A nanobody against a Brevundimonas RelE/ParE family toxin

The surface covered by this nanobody spanned helix, strand and loop segments of its target, a RelE/ParE family toxin from a Brevundimonas type II toxin-antitoxin system. The helices presented leucines alongside aspartates and a histidine, while the strands and loops presented prolines, aromatic rings and small polar side chains. Every structure and binding outcome described here was computed, and none was measured.

Target sequence: MSSKPIRQRPAAIDDHDAVVDYYLEQSGNGLATRFSAALKDAFERIGCNPGVGSRLVGDHCGLPGLRTWPVSGFPYLVCYFDTSDYIDVLRILHGARDLDALLADPPEGMDQA

Starting nanobody sequence: EVQLVESGGGVVQPGRSLRLSCAASGFTFSIYIDHWVRQAPGKGLEWIGNINRRGITNYNPSLKSLVTISRDDSTNTLYLQMNSLRAEDTAIYYCAREYLLISSDWISHEWSWGKGTLVTVSS

Folding the sequences together gives this model.
Amino acid sequence: MSSKPIRQRPAAIDDHDAVVDYYLEQSGNGLATRFSAALKDAFERIGCNPGVGSRLVGDHCGLPGLRTWPVSGFPYLVCYFDTSDYIDVLRILHGARDLDALLADPPEGMDQA
Amino acid sequence: EVQLVESGGGVVQPGRSLRLSCAASGFTFSIYIDHWVRQAPGKGLEWIGNINRRGITNYNPSLKSLVTISRDDSTNTLYLQMNSLRAEDTAIYYCAREYLLISSDWISHEWSWGKGTLVTVSS
């Protein structure tokens, strides 16, 4: 399998957990399970083709190199950098509610190779 | 929906400068970035650069020394300044807006394009 490994920052792991908890509270297991499966599929797509993500959000926010890719069927974006050795997943953010977090608290150590 | 209309194209002599305009109107989404793209006769699309709402620009490295993108928020207008024009700069020039379309159930990246303005560089 020819794909670049995915590494999630602690904040992205927390984001995933928070989304799962949200869907469990709203809709029970079904939607939470579907979200986690869609997120896994998004990671696989990104790992196989790191250039697939849009630069729109990164360019809008002034965060060079940041790419985003949708979690299919959900209003969430995987926010990541394509490094030489791995995919650096910073956040998993709601498009309507959470993108301001990138503007208010830019990720530290945004090293673009 | 946003509408984009380019203007300022025409015939210009080599070595001269030209400034293209792109007037934006209609509904504007909160997350977007504007691009200039060109297509020379018989060739594919070539990305020139983009500009965000704060005026921060990115350029195609091969064109960076030849072009400047700017915006005027009071007139909702995007500009492309081109200097020292050459015959190979003959093309249809387009502006485009890339934006997020967000619903309760999904999110997608979308594009709106202008119709283009022709620039012909000839002696």
């Amino acid at each position: 399998m020819s794909s670049k490994p995915i590494r999630q920052r602690p904040a992205a792991i927390d984001d995933h957990d928070a989304v799962v908890d949200y869907y469990l509270e709203q809709s029970g297991n079904g939607l939470a399970t579907r979200f986690s499966a869609a997120l896994k599929d998004a990671f696989e797509r990104i790992g196989c083709n790191p250039g697939v993500g849009s630069r729109l959000v990164g360019d809008h926010c002034g965060l060079p190199g940041l790419r985003t890719w949708p979690v299919s069927g959900f209003p969430y974006l995987v926010c990541y950098f394509d490094t030489s050795d791995y995919i650096d997943v910073l956040r998993i953010l709601h498009g309507a509610r959470d993108l301001d977090a990138l503007l208010a608290d830019p990720p530290e150590g945004m090293d673009q190779a | 929906e946003v509408q984009l209309v380019e203007s300022g194209g025409g015939v210009v002599q080599p070595g001269r400068s030209l400034r293209l305009s792109c007037a934006a109107s209609g509904f504007t989404f909160s997350i977007y970035i504007d691009h200039w793209v060109r297509q020379a006769p018989g060739k594919g699309l070539e990305w020139i650069g983009n500009i965000n709402r704060r005026g921060i620009t990115n350029y195609n490295p091969s064109l960076k020394s030849l072009v400047t993108i700017s915006r005027d928020d009071s007139t909702n207008t995007l500009y492309l300044q081109m200097n020292s024009l050459r015959a190979e700069d003959t093309a249809i020039y387009y502006c485009a807006r890339e934006y997020l379309l967000i619903s309760s159930d999904w999110i997608s990246h979308e594009w709106s394009w202008g119709k283009g303005t022709l620039v012909t560089v000839s002696s």

Numbering runs sequentially along each chain and follows no antibody scheme. In the starting model, Ile31 and Ile33 of the binder's CDR1 loop lay against target Leu56, while Asn50 and Asn52 of CDR2 hydrogen bonded to the target's Asp59-His60 segment. CDR3 also met target Leu56, through Glu98 and Leu100, and extended over the target's stretch from Phe74 to Leu77. Each candidate was made from the working design, meaning the best sequence so far, and was compared with it.

In the E98R candidate, predicted recognition of the target was far poorer than in the starting design. Binder Glu98 had hydrogen bonded to target Ser54 and rested against target Leu56. The variant could not be placed reliably, but a longer side chain of opposite charge plausibly fitted badly here, particularly with target Arg55 nearby.

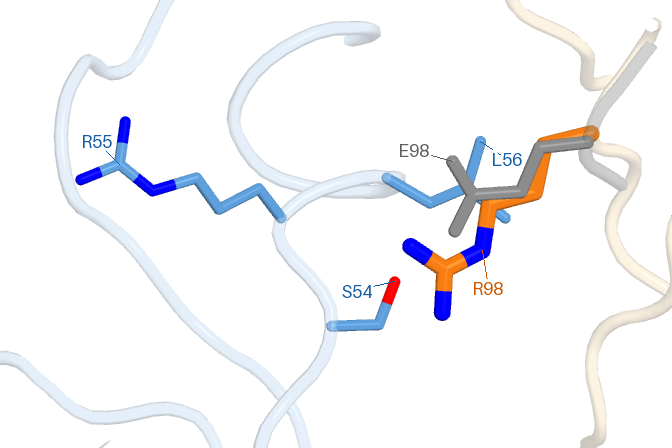
E98R laid onto the earlier design's pose near target Ser54, Arg55 and Leu56, with the old side chain in gray, the new one in orange and target residues in blue. Here and below, any dashes link polar atoms that lie close in one sampled model; the discussion ignores those that don't recur across predictions.

W106L made predicted binding weaker. Trp106, in the binder's CDR3, had only grazed target Phe74 and Pro75, and the leucine variant gave no dependable structure. Such light contact did not explain the loss, although the large ring may have helped to shape the loop.

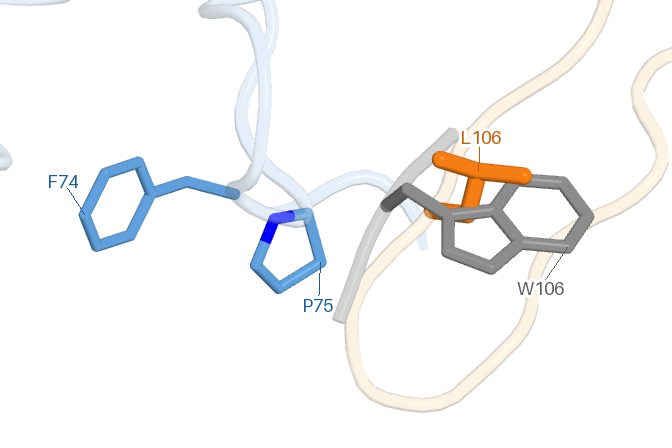
W106L beside target Phe74 and Pro75.

Predicted affinity for the candidate carrying R53S and S104D went down. Both binder positions were peripheral, with Arg53 of CDR2 brushing target His60 and Ser104 of CDR3 brushing target Pro75. The new arrangement was uncertain. Together the edits made the binder more negative, which may have suited a site containing aspartates poorly, but their effects could not be separated.

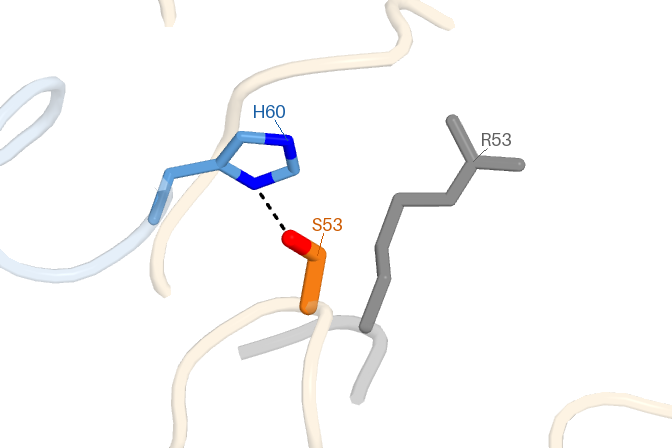
R53S beside target His60.

With E98A and H109W, the modelled complex seemed far more loosely bound. Alanine could not supply the hydrogen bond from binder Glu98 to target Ser54, and tryptophan added bulk where binder His109 had fitted against target Ser54 and Pro70. Either CDR3 edit could have been responsible, and there was no trustworthy pose to distinguish them.

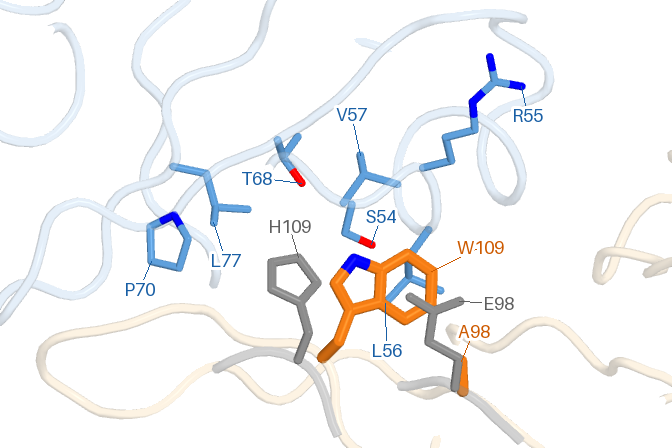
E98A and H109W laid onto the earlier design's pose, near target Ser54, Leu56, Thr68 and Pro70.

Introducing S30Q into the binder kept its predicted affinity about the same. Ser30 in CDR1 had scarcely reached target His60, whereas the longer glutamine hydrogen bonded to target Asp100. Binder His109 also gained a hydrogen bond to target Ser54. Exposed hydrogen bonds often do little more than replace bonds to water, which may be why these brought no clear benefit. The edit was not kept.

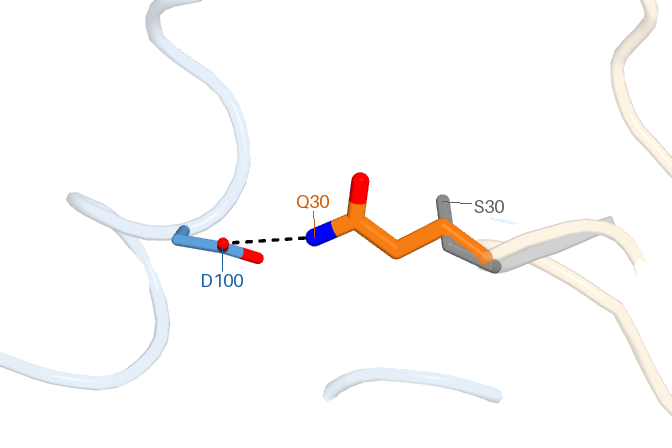
S30Q beside target Asp100.

In the W106V candidate, computed recognition was poorer than in the working design. A small branched side chain replaced the binder tryptophan at the edge of target Phe74 and Pro75, and its position was unresolved. Since leucine had also fared worse, hydrophobic character alone seemed insufficient at this position.

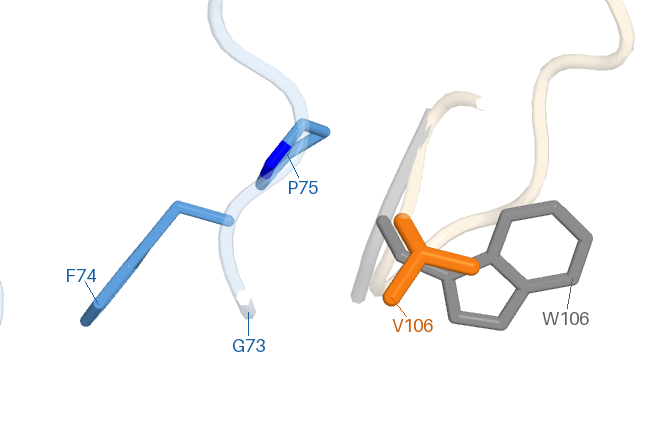
W106V near target Gly73, Phe74 and Pro75.

R53L made essentially no difference to predicted binding. Leucine, like arginine, only skimmed target His60. Elsewhere, binder Ile107 gained contact with target Gly95, while binder Asn50 lost its hydrogen bond to target Asp59. The positive charge at position 53 therefore appeared dispensable, so its removal alone was unlikely to explain the earlier result for R53S with S104D. The working design retained arginine.

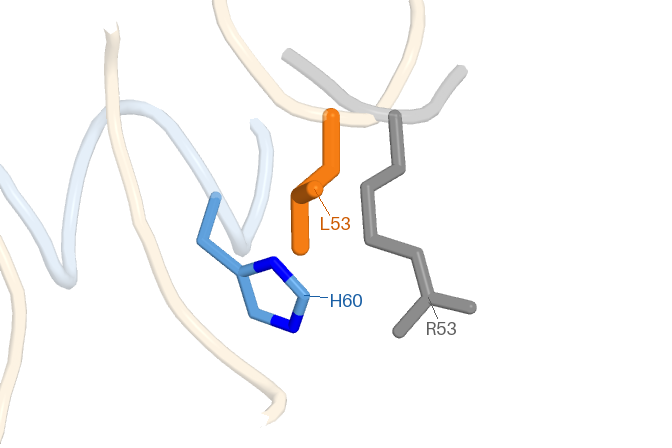
R53L beside target His60.

Predicted affinity for the S103Y candidate stayed about level. This CDR3 position remained on the fringe of target Pro75 with either side chain, so the added ring apparently found no useful surface to cover. The hydrogen bond from binder Glu98 to target Ser54 disappeared without an evident penalty. This edit was also set aside.

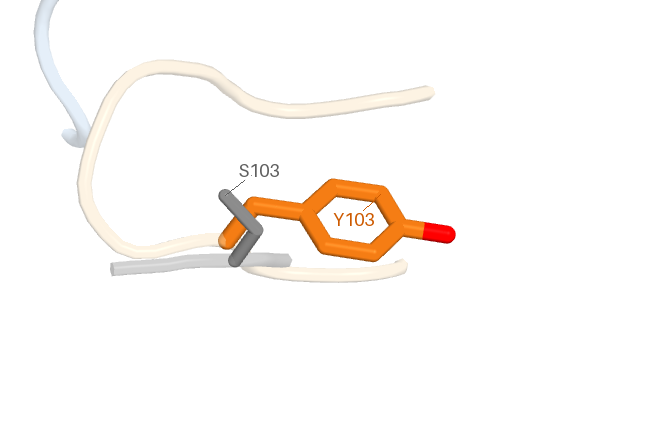
S103Y, with no target residue close enough to be drawn.

With Y32R and S103V, the computed complex seemed more loosely bound. Tyr32 in CDR1 had hydrogen bonded to target His60 through its backbone, and binder Ser103 had made only glancing contact with target Pro75. Arginine could in principle keep a backbone bond, so the old contacts offered no direct explanation, and the new ones could not be established.

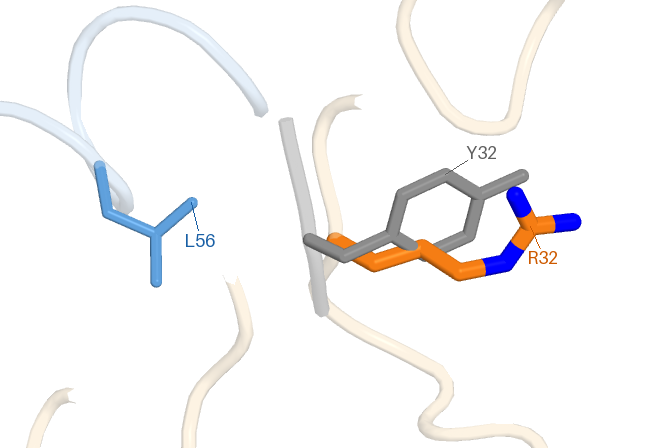
Y32R near target Leu56.

Introducing Y99L and I102Y into CDR3 lowered the binder's predicted affinity. Tyr99 had lain at the margin of target Leu56, while Ile102 had nestled against target Gly95 and Ala96. Such small residues allow a close approach to the backbone, where tyrosine may have been too bulky. No reliable model was available to confirm this, and Y99L could equally have contributed.

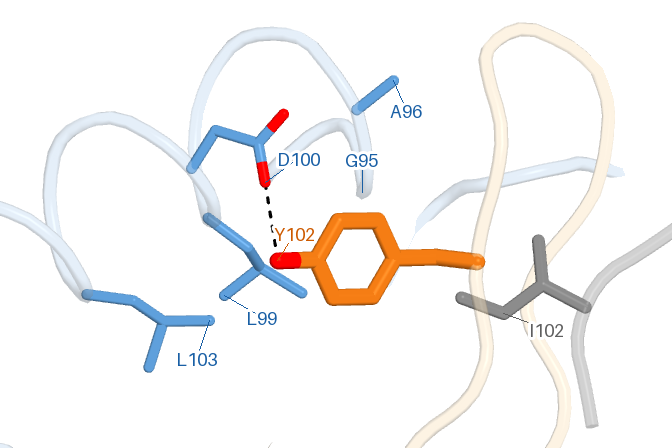
I102Y near target Gly95, Ala96, Leu99 and Asp100.

In the candidate combining L100F and D105N, predicted recognition was far poorer. Binder Leu100 had pressed against target Leu56, and binder Asp105 had formed a backbone-to-backbone hydrogen bond with target Phe74. Asparagine could in principle preserve that bond, whereas phenylalanine changed the shape of a packing residue. The pose was indeterminate, however, and this pair alone could not assign the loss.

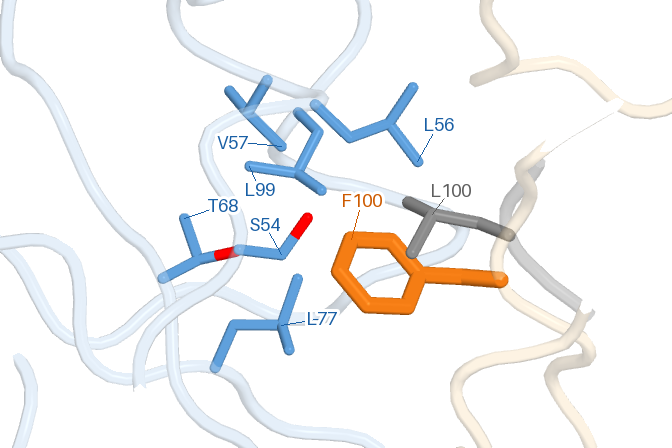
L100F among target Leu56, Val57, Leu77 and Leu99.

I33V made predicted binding stronger. Ile33 in CDR1 had contacted target Leu56 and Asp59, and valine kept those contacts while adding target His60. Removing a carbon may have let the loop settle closer to the helix. The gain came even though binder Glu98 lost its hydrogen bond to target Ser54 and binder His109 lost its packing there. This candidate became the working design.

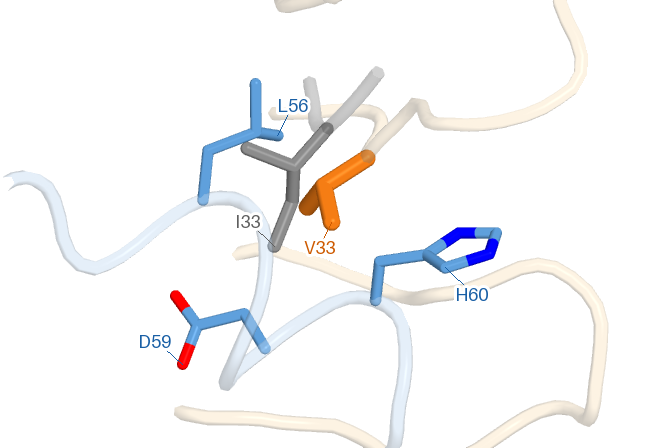
I33V against target Leu56, Asp59 and His60.

Predicted affinity for the N52D candidate fell sharply. Asn52 in CDR2 had hydrogen bonded to the backbone of target Asp59 and His60 and leaned on that histidine. Aspartate has nearly the same shape but lacks the amide hydrogen bond donor and carries a negative charge. Although the new geometry was uncertain, a lost donor and repulsion from target Asp59 were both plausible causes.

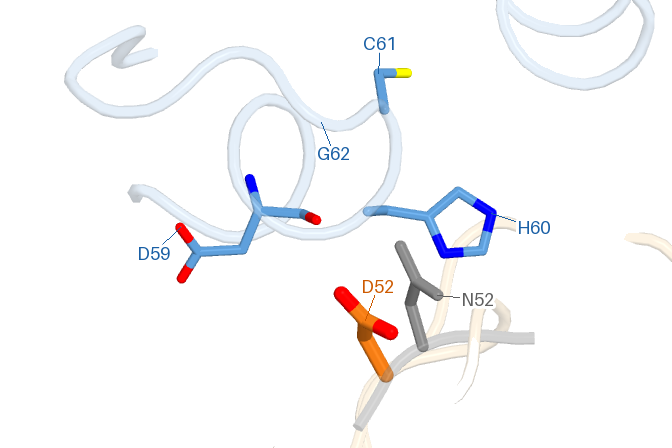
N52D near target Asp59, His60, Cys61 and Gly62.

With N58D, the modelled complex seemed much more loosely bound. Binder Asn58 had only just reached target Asp59, so there was little direct contact to lose, and no convincing pose emerged for the variant. Charges act beyond touching distance, and this result, together with N52D, suggested that target Asp59 disfavored acidic neighbors in CDR2.

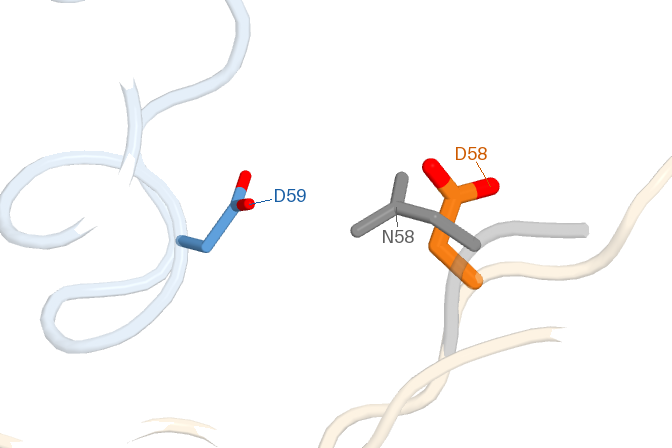
N58D beside target Asp59.

Introducing S30R and S104P raised the binder's predicted affinity. Arg30 formed a salt bridge with target Asp100, a charge pairing unavailable to serine or to the glutamine tried earlier. Pro104 stayed in marginal contact with target Pro75, as serine had, but may have stiffened CDR3. Along that loop, Glu98 regained its hydrogen bond to target Ser54, Leu100 reached target Leu77, and Ile107 reached target Pro70. Neither edit was tested alone, so the gain belonged to the pair, and both joined I33V in the working design.

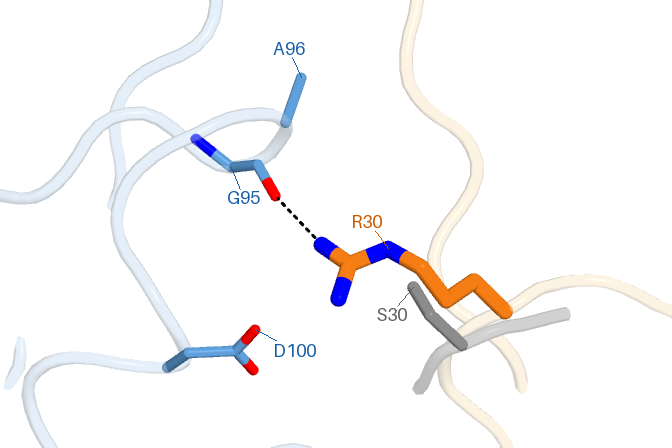
S30R near target Gly95, Ala96 and Asp100.

L100F, now on its own, made predicted binding far weaker. Phenylalanine kept the leucine's contacts with target Leu56 and Leu77 and added target Val57, while binder Arg53 settled against target His60. However, binder Ile107 lost target Pro70, and binder His109 lost its packing against target Ser54 and a hydrogen bond it had by then formed with target Thr68. The larger ring seemed to gain its contact by displacing the rest of CDR3.

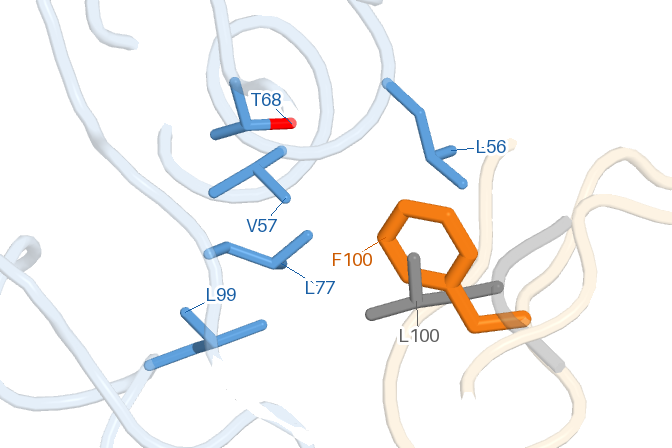
L100F among target Leu56, Val57, Thr68, Leu77 and Leu99.

Predicted affinity for the candidate carrying R30K and E98D dropped steeply. Both edits preserved charge but changed reach. Lysine offered a different geometry for the salt bridge to target Asp100, and aspartate may have been too short to meet target Ser54 and Leu56 as glutamate had. The complex could not be modelled with confidence, and neither edit could be blamed individually.

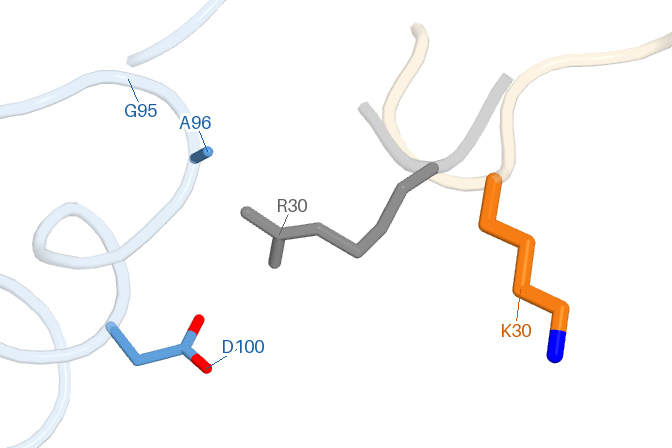
R30K laid onto the earlier design's pose, near target Gly95, Ala96 and Asp100.

With I107V, the modelled complex seemed more tightly bound. Ile107 in CDR3 had covered target Pro70, Pro75 and Leu77, and valine retained these while also contacting target Tyr76. As at binder position 33, a smaller side chain with the same branching near the backbone appeared to seat better. The edit was carried into the working design.

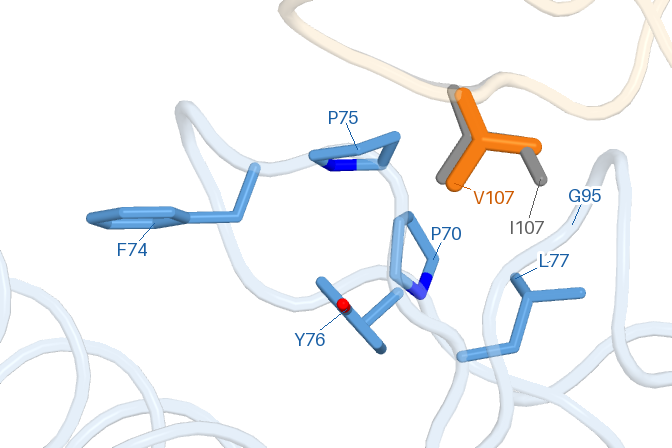
I107V against target Pro70, Pro75, Tyr76 and Leu77.

Introducing H109Q lowered the binder's predicted affinity. His109 had lain against target Ser54, Leu56 and Thr68 and hydrogen bonded to the threonine, whereas glutamine kept only the Leu56 contact. Binder Leu100 also lost target Leu77, and binder Val107 lost target Pro70 and Tyr76. The compact polar ring probably braced this part of CDR3 better than a flexible amide could, and histidine was retained.

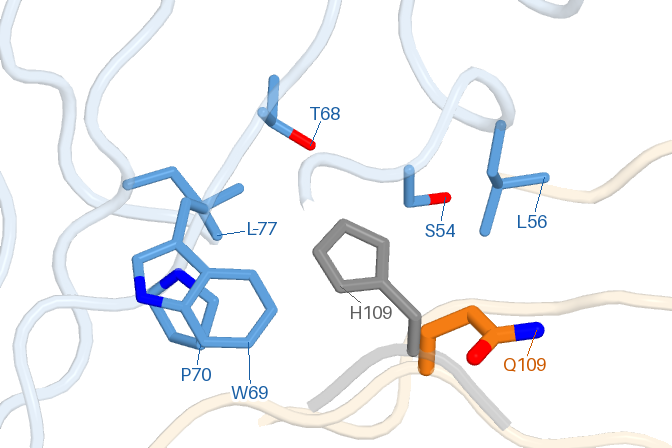
H109Q near target Ser54, Leu56, Thr68 and Pro70.

The best design overall carried S30R, I33V, S104P and I107V. Its predicted binding was far better than that of the starting nanobody, and its interface was modelled with confidence.

Final nanobody sequence: EVQLVESGGGVVQPGRSLRLSCAASGFTFRIYVDHWVRQAPGKGLEWIGNINRRGITNYNPSLKSLVTISRDDSTNTLYLQMNSLRAEDTAIYYCAREYLLISPDWVSHEWSWGKGTLVTVSS

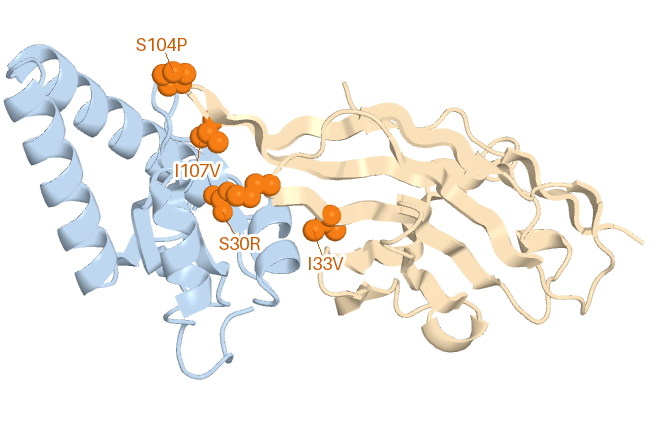
The whole final complex, with the target in pale blue, the binder in pale orange and the side chains changed by S30R, I33V, S104P and I107V as orange spheres.

The predictions favored a binder that covered this target's hydrophobic surface with compact aliphatic side chains. Binder Ile31, Val33 and Leu100 surrounded target Leu56, binder Ile102 lay over target Gly95 and Ala96, and binder Val107 fitted the target patch formed by Pro70, Pro75, Tyr76 and Leu77. Valine was preferred to isoleucine at binder positions 33 and 107, and leucine was strongly preferred to phenylalanine at position 100.

Around that core, the favored design placed neutral amides, Asn50 and Asn52, against the target's Asp59-His60 segment. It paired binder Glu98 with target Ser54, binder His109 with target Thr68, and the backbone of binder Asp105 with that of target Phe74. Arginine at binder position 30, facing target Asp100, was favored together with proline at 104. Every candidate that replaced Glu98 fared far worse, although only E98R isolated that position and its hydrogen bond was not always needed. Binder positions 53 and 103 tolerated the single edits tried. The predictions argued against acidic side chains at binder positions 52 and 58, aromatic bulk at 100, glutamine at 109, and smaller aliphatic replacements for Trp106, however slight its contact with the target appeared.